Side-chain swaps in a nanobody against a stress-response A/B barrel protein

A surface that mixes greasy side chains with charged ones poses a chemical problem: a binder must cover the former without stripping water from the latter and leaving them unpaired. The site studied here, on a stress-response A/B barrel domain-containing protein from Bacteroidota, was such a surface, spanning helices, strands and a loop. All structures and binding outcomes described below were computed predictions, and none was measured.

Target sequence: MKRVIFLMLIALILSTTVQGQESKEEIQYYRVLAIKFKFGKADEGINRGMNLFKQALTDIGRENMVFQSESGPYDLLVFDPVSKDSPFQDDFRGDHFKAMIEIMGSEEALMKEIQEWSELVESQEIYYYKRIG

Starting nanobody: QVQLVESGGGLVQAGGSLRLSCAASGSLYEIVMTGWYRQAPGKERELVAAIFSDDLAAYADSVKGRFTISRDNAKNTVYLQMNSLKPEDTAVYYCNFWALERFGHRGRIYNYWGKGTPVTVSS

Predicted starting complex, target first:
Amino acid sequence: MKRVIFLMLIALILSTTVQGQESKEEIQYYRVLAIKFKFGKADEGINRGMNLFKQALTDIGRENMVFQSESGPYDLLVFDPVSKDSPFQDDFRGDHFKAMIEIMGSEEALMKEIQEWSELVESQEIYYYKRIG
Amino acid sequence: QVQLVESGGGLVQAGGSLRLSCAASGSLYEIVMTGWYRQAPGKERELVAAIFSDDLAAYADSVKGRFTISRDNAKNTVYLQMNSLKPEDTAVYYCNFWALERFGHRGRIYNYWGKGTPVTVSS
């Protein structure tokens, strides 16, 4: 318990330092997960994703931007901040997984929910964006 | 194209052990999640075990303490060690990969299924 709290405080300090470097020449990079749900499944897919994947991310102190499409080829766009040099690395996947287990109440319940959610999905594509404004 | 090939199934007596393997062939860049499912005749497919990161695994209650999932990222292979097998474990076992494939600066997440490997546990 004490070691976990200490590590979380160090992570917060490092995150604050990165935010403090948001000068005019710093460029933020985003990994964008673009999700298309099967016909008639978007509302269910978005709601279940927000209640599990997004809620768990919030529970571990991480933020992303989630947009529901009003038009275009995708139903949901998820913008995750990433580092310029390591756009596929996530250092929080283990913590995110544990938080999802807490939301669902058990490992078995989480596995069932992920499988059911995946059956609503037609495609998931990943894009990388550089913020310039 | 990625194909998943299961192996290690067969006939075994109750109390015995089997080790299932599932190897991905073709171009595969990163496994996001992988797991084992099973389906007995006339039954729905059920999740048996999944592994989400290097060390995080989850199990169905019916197999906890008897089955162990593991993976070898260098070989894009997932394993299911099945100990203390029971007749109720008789099913066709399927592996499942959620994989990220990269195309330059783009990626796509795909869901791949194996063709299945039968396991029969006799009393």

Residues were numbered sequentially along each chain, not by an antibody scheme. In the starting model, the nanobody's CDR2 and framework lay against the target's helices around F97 and M111, while CDR3 reached the target's F88 and its strand from Q124 to Y127. Every swap was made in the nanobody, and each design was compared with the template, meaning the best design up to that point.

The first design, F52I/H105F/R108H, scored level with the starting template, which was kept. In CDR2, I52 still lay against target F97 but exchanged M111 for R93. In CDR3, F105 settled against target Y128, and H108 replaced a salt bridge to target E125 with a hydrogen bond. The nanobody's Y37 also lost its hydrogen bond to target Q115, so gains and losses may have cancelled.

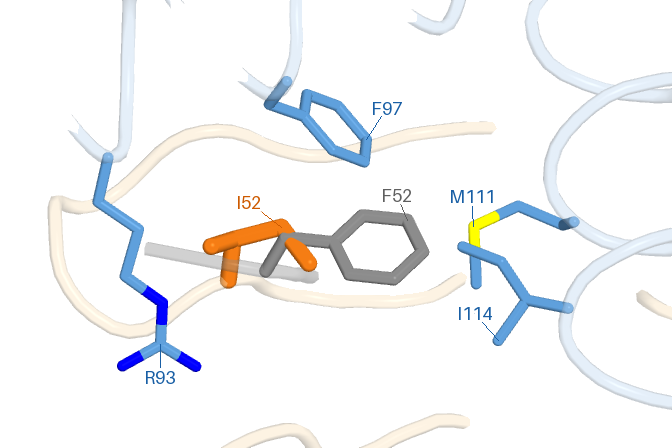
The F52I swap beside target R93, F97, M111 and I114, with the old side chain in gray, the new one in orange and target residues in blue. In every panel, a dashed line is a polar contact in that particular model; a bond that most other predictions lack is treated as absent in the text.

L56G/L100N was strongly disfavored by the calculation, and no reliable bound arrangement emerged. L56 in CDR2 had covered target G94 and F97, and L100 in CDR3 had covered target F88 and I126. Removing nonpolar bulk from both places probably undermined the interface, although the two swaps could not be separated.

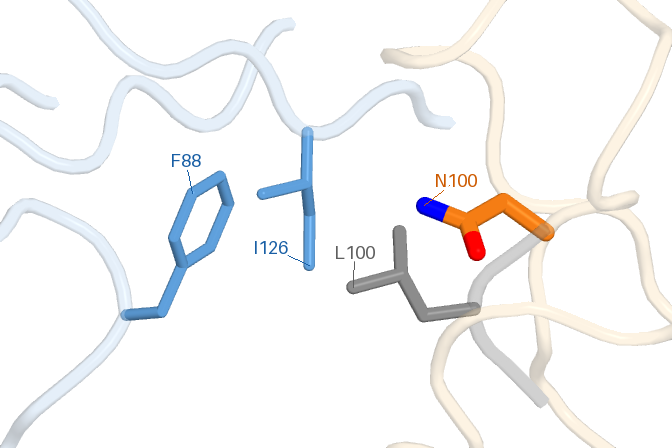
The L100N swap near target F88 and I126.

F52L/R102L/G107A gave a predicted gain and became the template. L52 preserved the contacts with target F97 and M111, A107 preserved the main-chain hydrogen bond to target I126, and L102 gave up the arginine's contact with target F88. The nanobody shifted, bringing its M33 onto target F97 and its S53 onto target R93, while its L100 left target I126. No single swap could be credited.

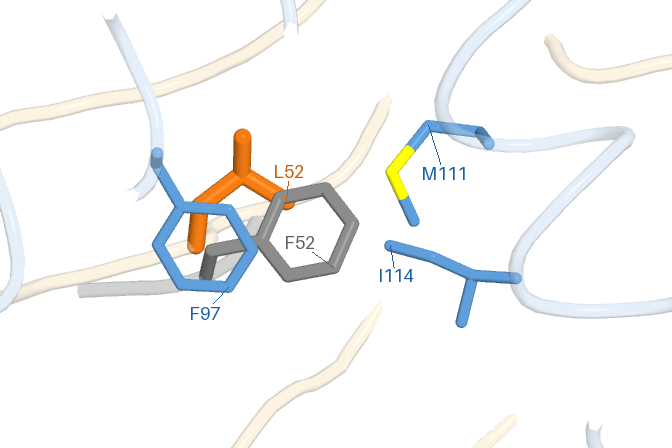
The F52L swap beside target F97, M111 and I114.

For S53H/L56Y, the predicted effect was negative. H53 left target R93 and only grazed D90, while Y56 held target F97 but not K98. The two rings may have been too bulky for this part of CDR2, since the nanobody moved and its M33 and L52 lost target F97 and M111, respectively.

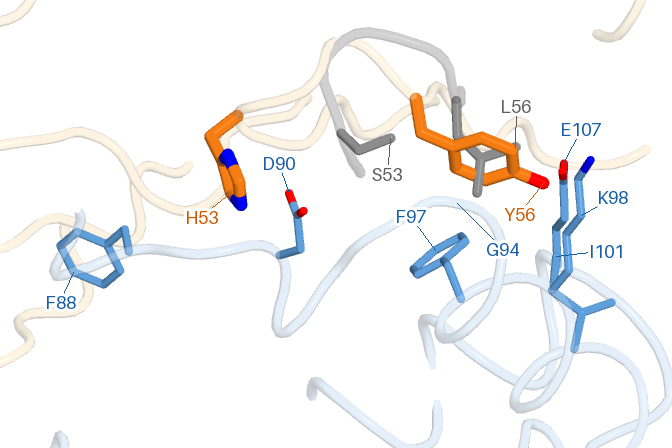
The S53H and L56Y swaps near target D90, G94, F97 and K98.

N111M, in CDR3, scored below the template. The asparagine had only brushed target Q115 and S118, and the methionine brushed Q115 alone. An amide may suit these polar neighbours better, but such faint contacts did not establish a cause.

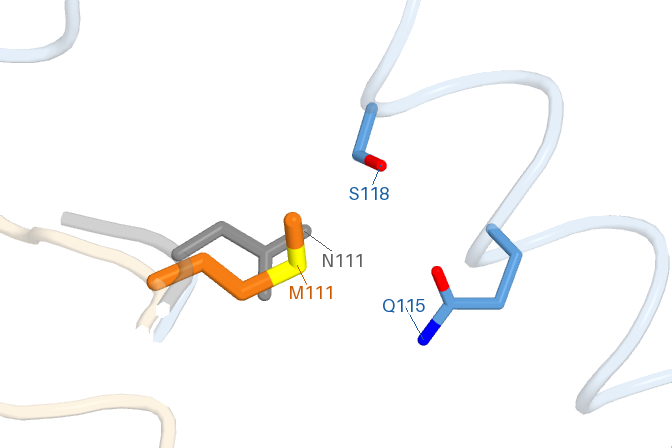
The N111M swap near target Q115 and S118.

M33F/A58L/R106Y was computed to be unfavorable. In CDR1, M33 had touched target M8, F97 and M111, whereas F33 met target V4 instead. L58 extended its reach from target E107 to L110 and M111, and Y106 stayed on target Y127. The nanobody shifted and its L52 lost target M111, so the added contacts apparently did not repay what was lost over F97 and M111.

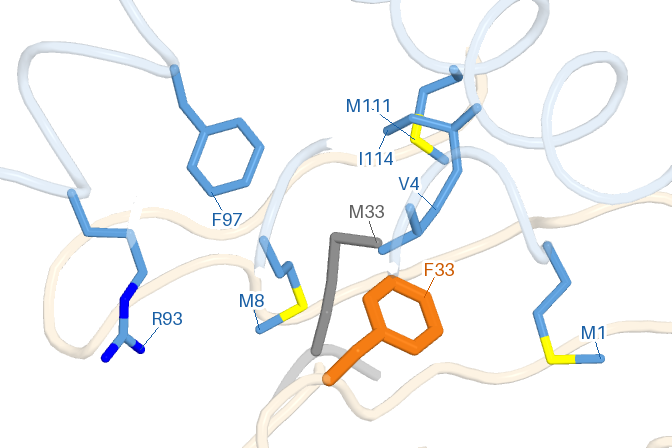
The M33F swap with target V4, M8, F97 and M111.

R106K left the predicted binding essentially unchanged, and the template stood. The lysine kept the arginine's contact with target Y127 and added a salt bridge to target E125. Exposed ion pairs often yield little, because both charges are already well hydrated.

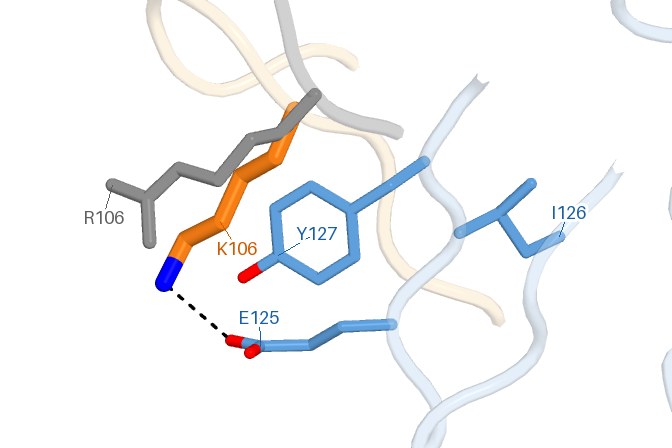
The R106K swap beside target E125, I126 and Y127.

S53T/R106Y was favored by the calculation, and both swaps were carried forward. Threonine, one methyl group larger than serine, reached target F97 as well as R93, and the tyrosine lay across target E125 as well as Y127. Either could have helped. R106Y had also been part of a lower-scoring design, which showed how little a combined result says about one swap.

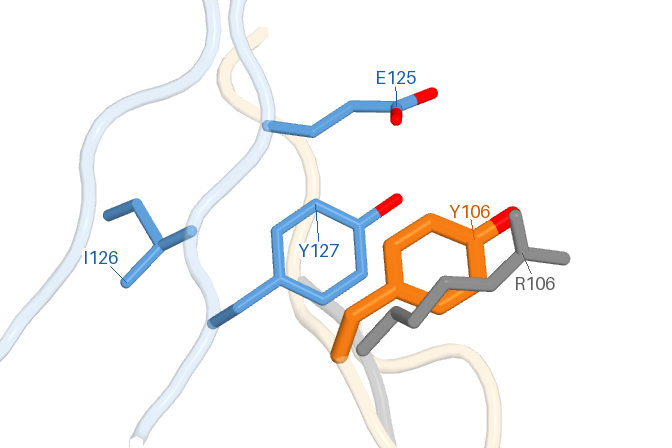
The R106Y swap beside target E125, I126 and Y127.

Y59D produced a predicted loss. The main chain of this CDR2 residue still hydrogen-bonded to target E107, but the new carboxylate sat near that glutamate's like charge. The nanobody shifted, with its M33 leaving target F97 and its L52 leaving target M111. Repulsion, removal of the ring, or both may have been responsible.

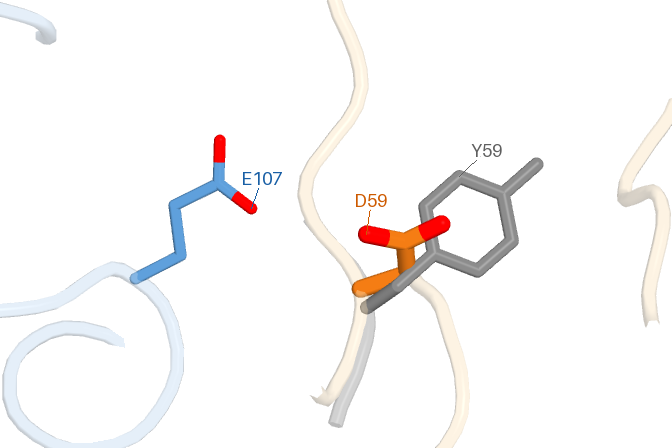
The Y59D swap near target E107.

Y59L/R108F scored far below the template. L59 no longer hydrogen-bonded to target E107, and F108 rested against target E125 without being able to pair with its charge. The main-chain bonds from the nanobody's V32 and L52 to target R93 also disappeared. The loss of several polar links at once was a plausible cause.

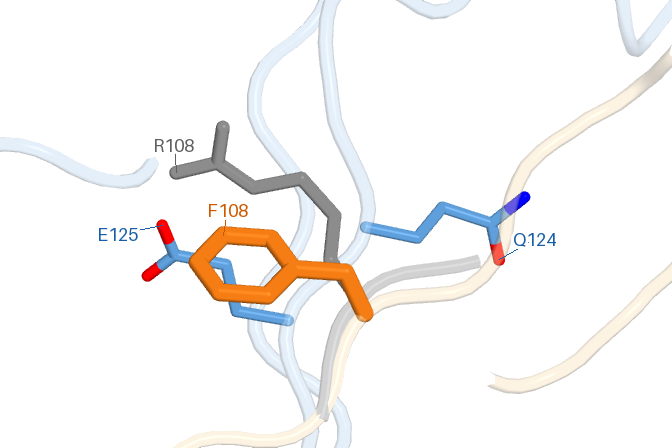
The R108F swap beside target Q124 and E125.

V32L, in CDR1, was computed to be favorable and entered the template. Valine and leucine made the same main-chain hydrogen bond to target R93, so the contacts did not explain the improvement.

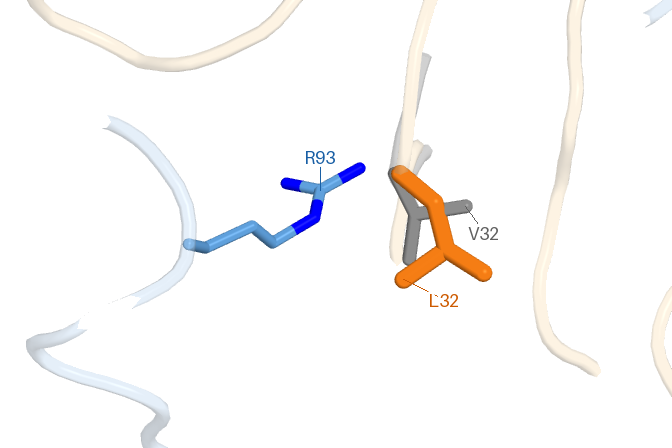
The V32L swap near target R93.

H105F/A107M brought a large predicted loss, leaving no dependable model of the complex. H105 had only skimmed target Y127, whereas A107 had been bonded main chain to main chain with target I126. Because H105F had appeared earlier in a neutral design, crowding of this strand pairing by methionine was the likelier explanation, though it was not tested alone.

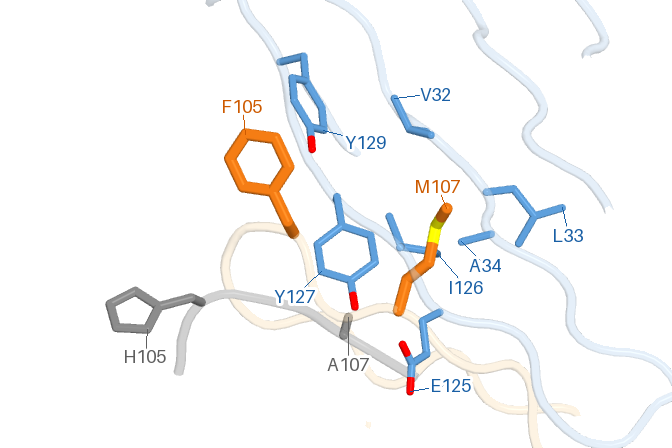
The H105F and A107M swaps, laid onto the earlier design's pose, near target L33, E125, I126 and Y127.

I109F was disfavored by the calculation. This CDR3 residue kept its main-chain bond and side-chain contact with target Q124 but lost target I126. A flat ring seemed to fit beside the strand less well than a branched aliphatic group.

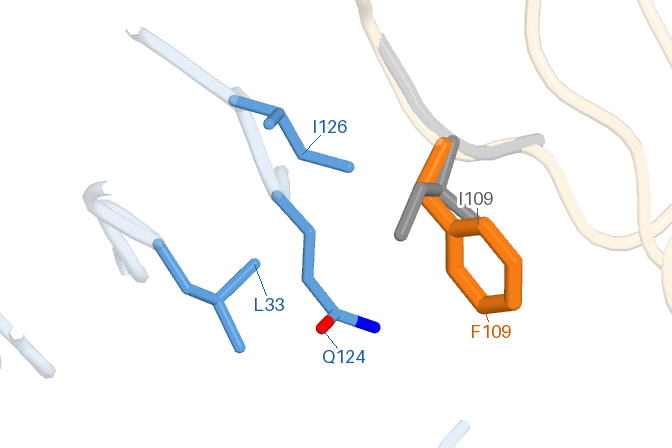
The I109F swap beside target L33, Q124 and I126.

With W98L, also in CDR3, the predicted effect was negative. The tryptophan had lain on target I114 and S118, which the smaller leucine scarcely reached. The nanobody moved, and its L32, M33 and Y37 lost their links to target R93, F97 and Q115, respectively. The broad indole thus appeared to help seat the whole binder.

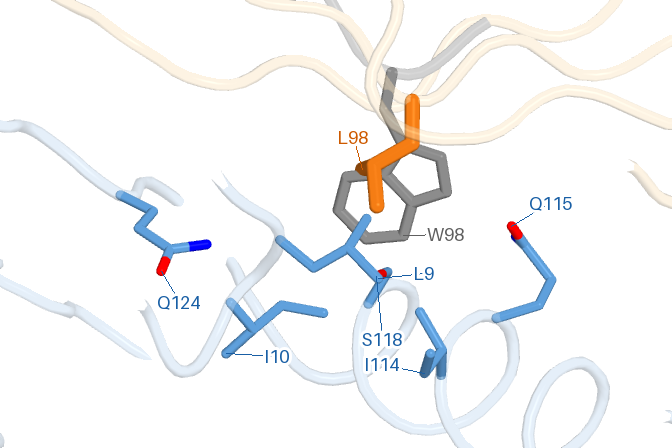
The W98L swap near target I114, Q115 and S118.

L52Y/A57R scored below the template. Y52 retained target F97 but lost M111 and the main-chain bond to R93, and the nanobody's M33 and T53 came off target F97. R57, like the alanine before it, hardly touched target E107. The changed contacts pointed toward the larger, more polar tyrosine, without isolating it.

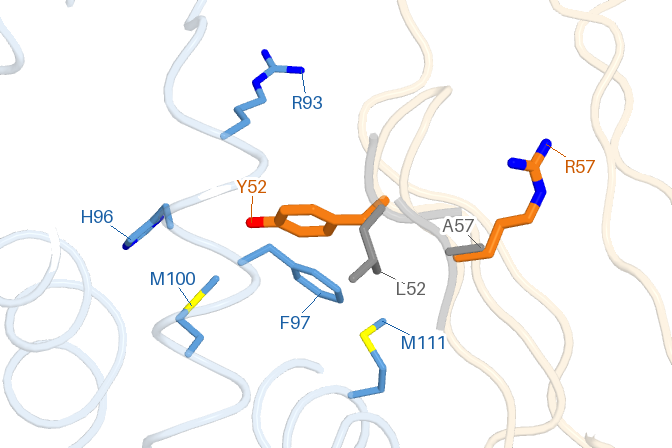
The L52Y and A57R swaps with target R93, F97 and M111.

Y29H/L52D was computed to be highly unfavorable. In CDR1, H29 lost the tyrosine's marginal contact with target F88. D52 kept none of the leucine's contacts, and as the nanobody shifted, its T53 left target R93 and F97. A carboxylate is costly to bury, which probably made it a poor partner for target F97 and M111.

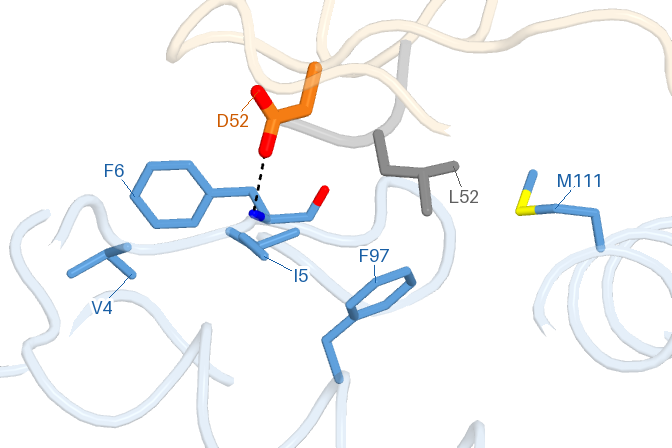
The L52D swap with target F6, F97 and M111.

Y29F/L32K/Y59R led to a predicted loss. F29 had no consistent partner, and K32 lost the main-chain bond to target R93, merely grazing target F6 and L9. R59 kept the main-chain bond to target E107 but formed no salt bridge with it. Reversing the charge tried earlier at this position therefore showed no evident benefit, although the other swaps could have masked one.

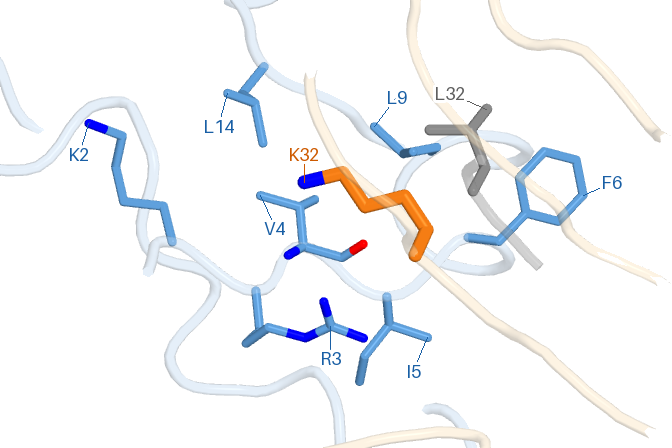
The L32K swap near target F6 and L9.

T53L was disfavored by the calculation. Leucine touched target R93 and F97 just as threonine had, but the nanobody's nearby L56 lost target K98. The longer side chain may have disturbed the seating of CDR2.

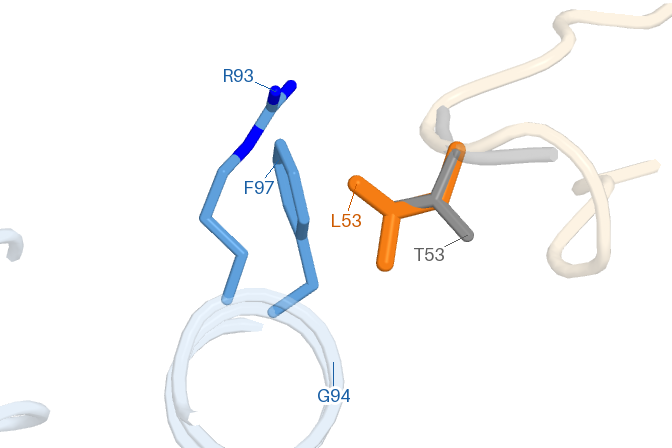
The T53L swap beside target R93, G94 and F97, with the old binder laid onto the new pose.

The best design overall was thus the template carrying V32L/F52L/S53T/R102L/R106Y/G107A. It scored far above the starting nanobody, and its interface was predicted with confidence.

Final nanobody: QVQLVESGGGLVQAGGSLRLSCAASGSLYEILMTGWYRQAPGKERELVAAILTDDLAAYADSVKGRFTISRDNAKNTVYLQMNSLKPEDTAVYYCNFWALELFGHYARIYNYWGKGTPVTVSS

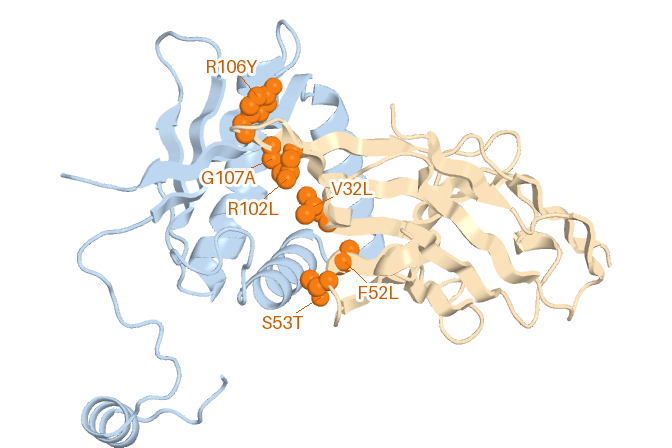
The whole final complex, with the target in pale blue, the nanobody in pale orange and the side chains that differ from the start as orange spheres.

Taken together, the predictions favored flexible nonpolar cover for target F97 and M111, supplied by the nanobody's M33 and L52, with a compact T53 and with L56 alongside on F97. They favored the broad ring of W98 over target I114 and S118, and L100 on target F88. Along the target strand, the preferred CDR3 paired its main chain through a small A107 and an aliphatic I109, laid Y106 on target Y127, and offered target E125 a polar partner such as R108. Elsewhere on the nanobody, the calculations preferred L32 and Y59, whose main chains bonded to target R93 and E107, and N111, which in the final model hydrogen-bonded to target Q115 and S118. Subject to the uncertainty of combined swaps, they argued against acidic residues at nanobody positions 52 and 59, extra bulk at 33, 53, 56, 107 and 109, and the removal of large nonpolar side chains at 56, 98 and 100.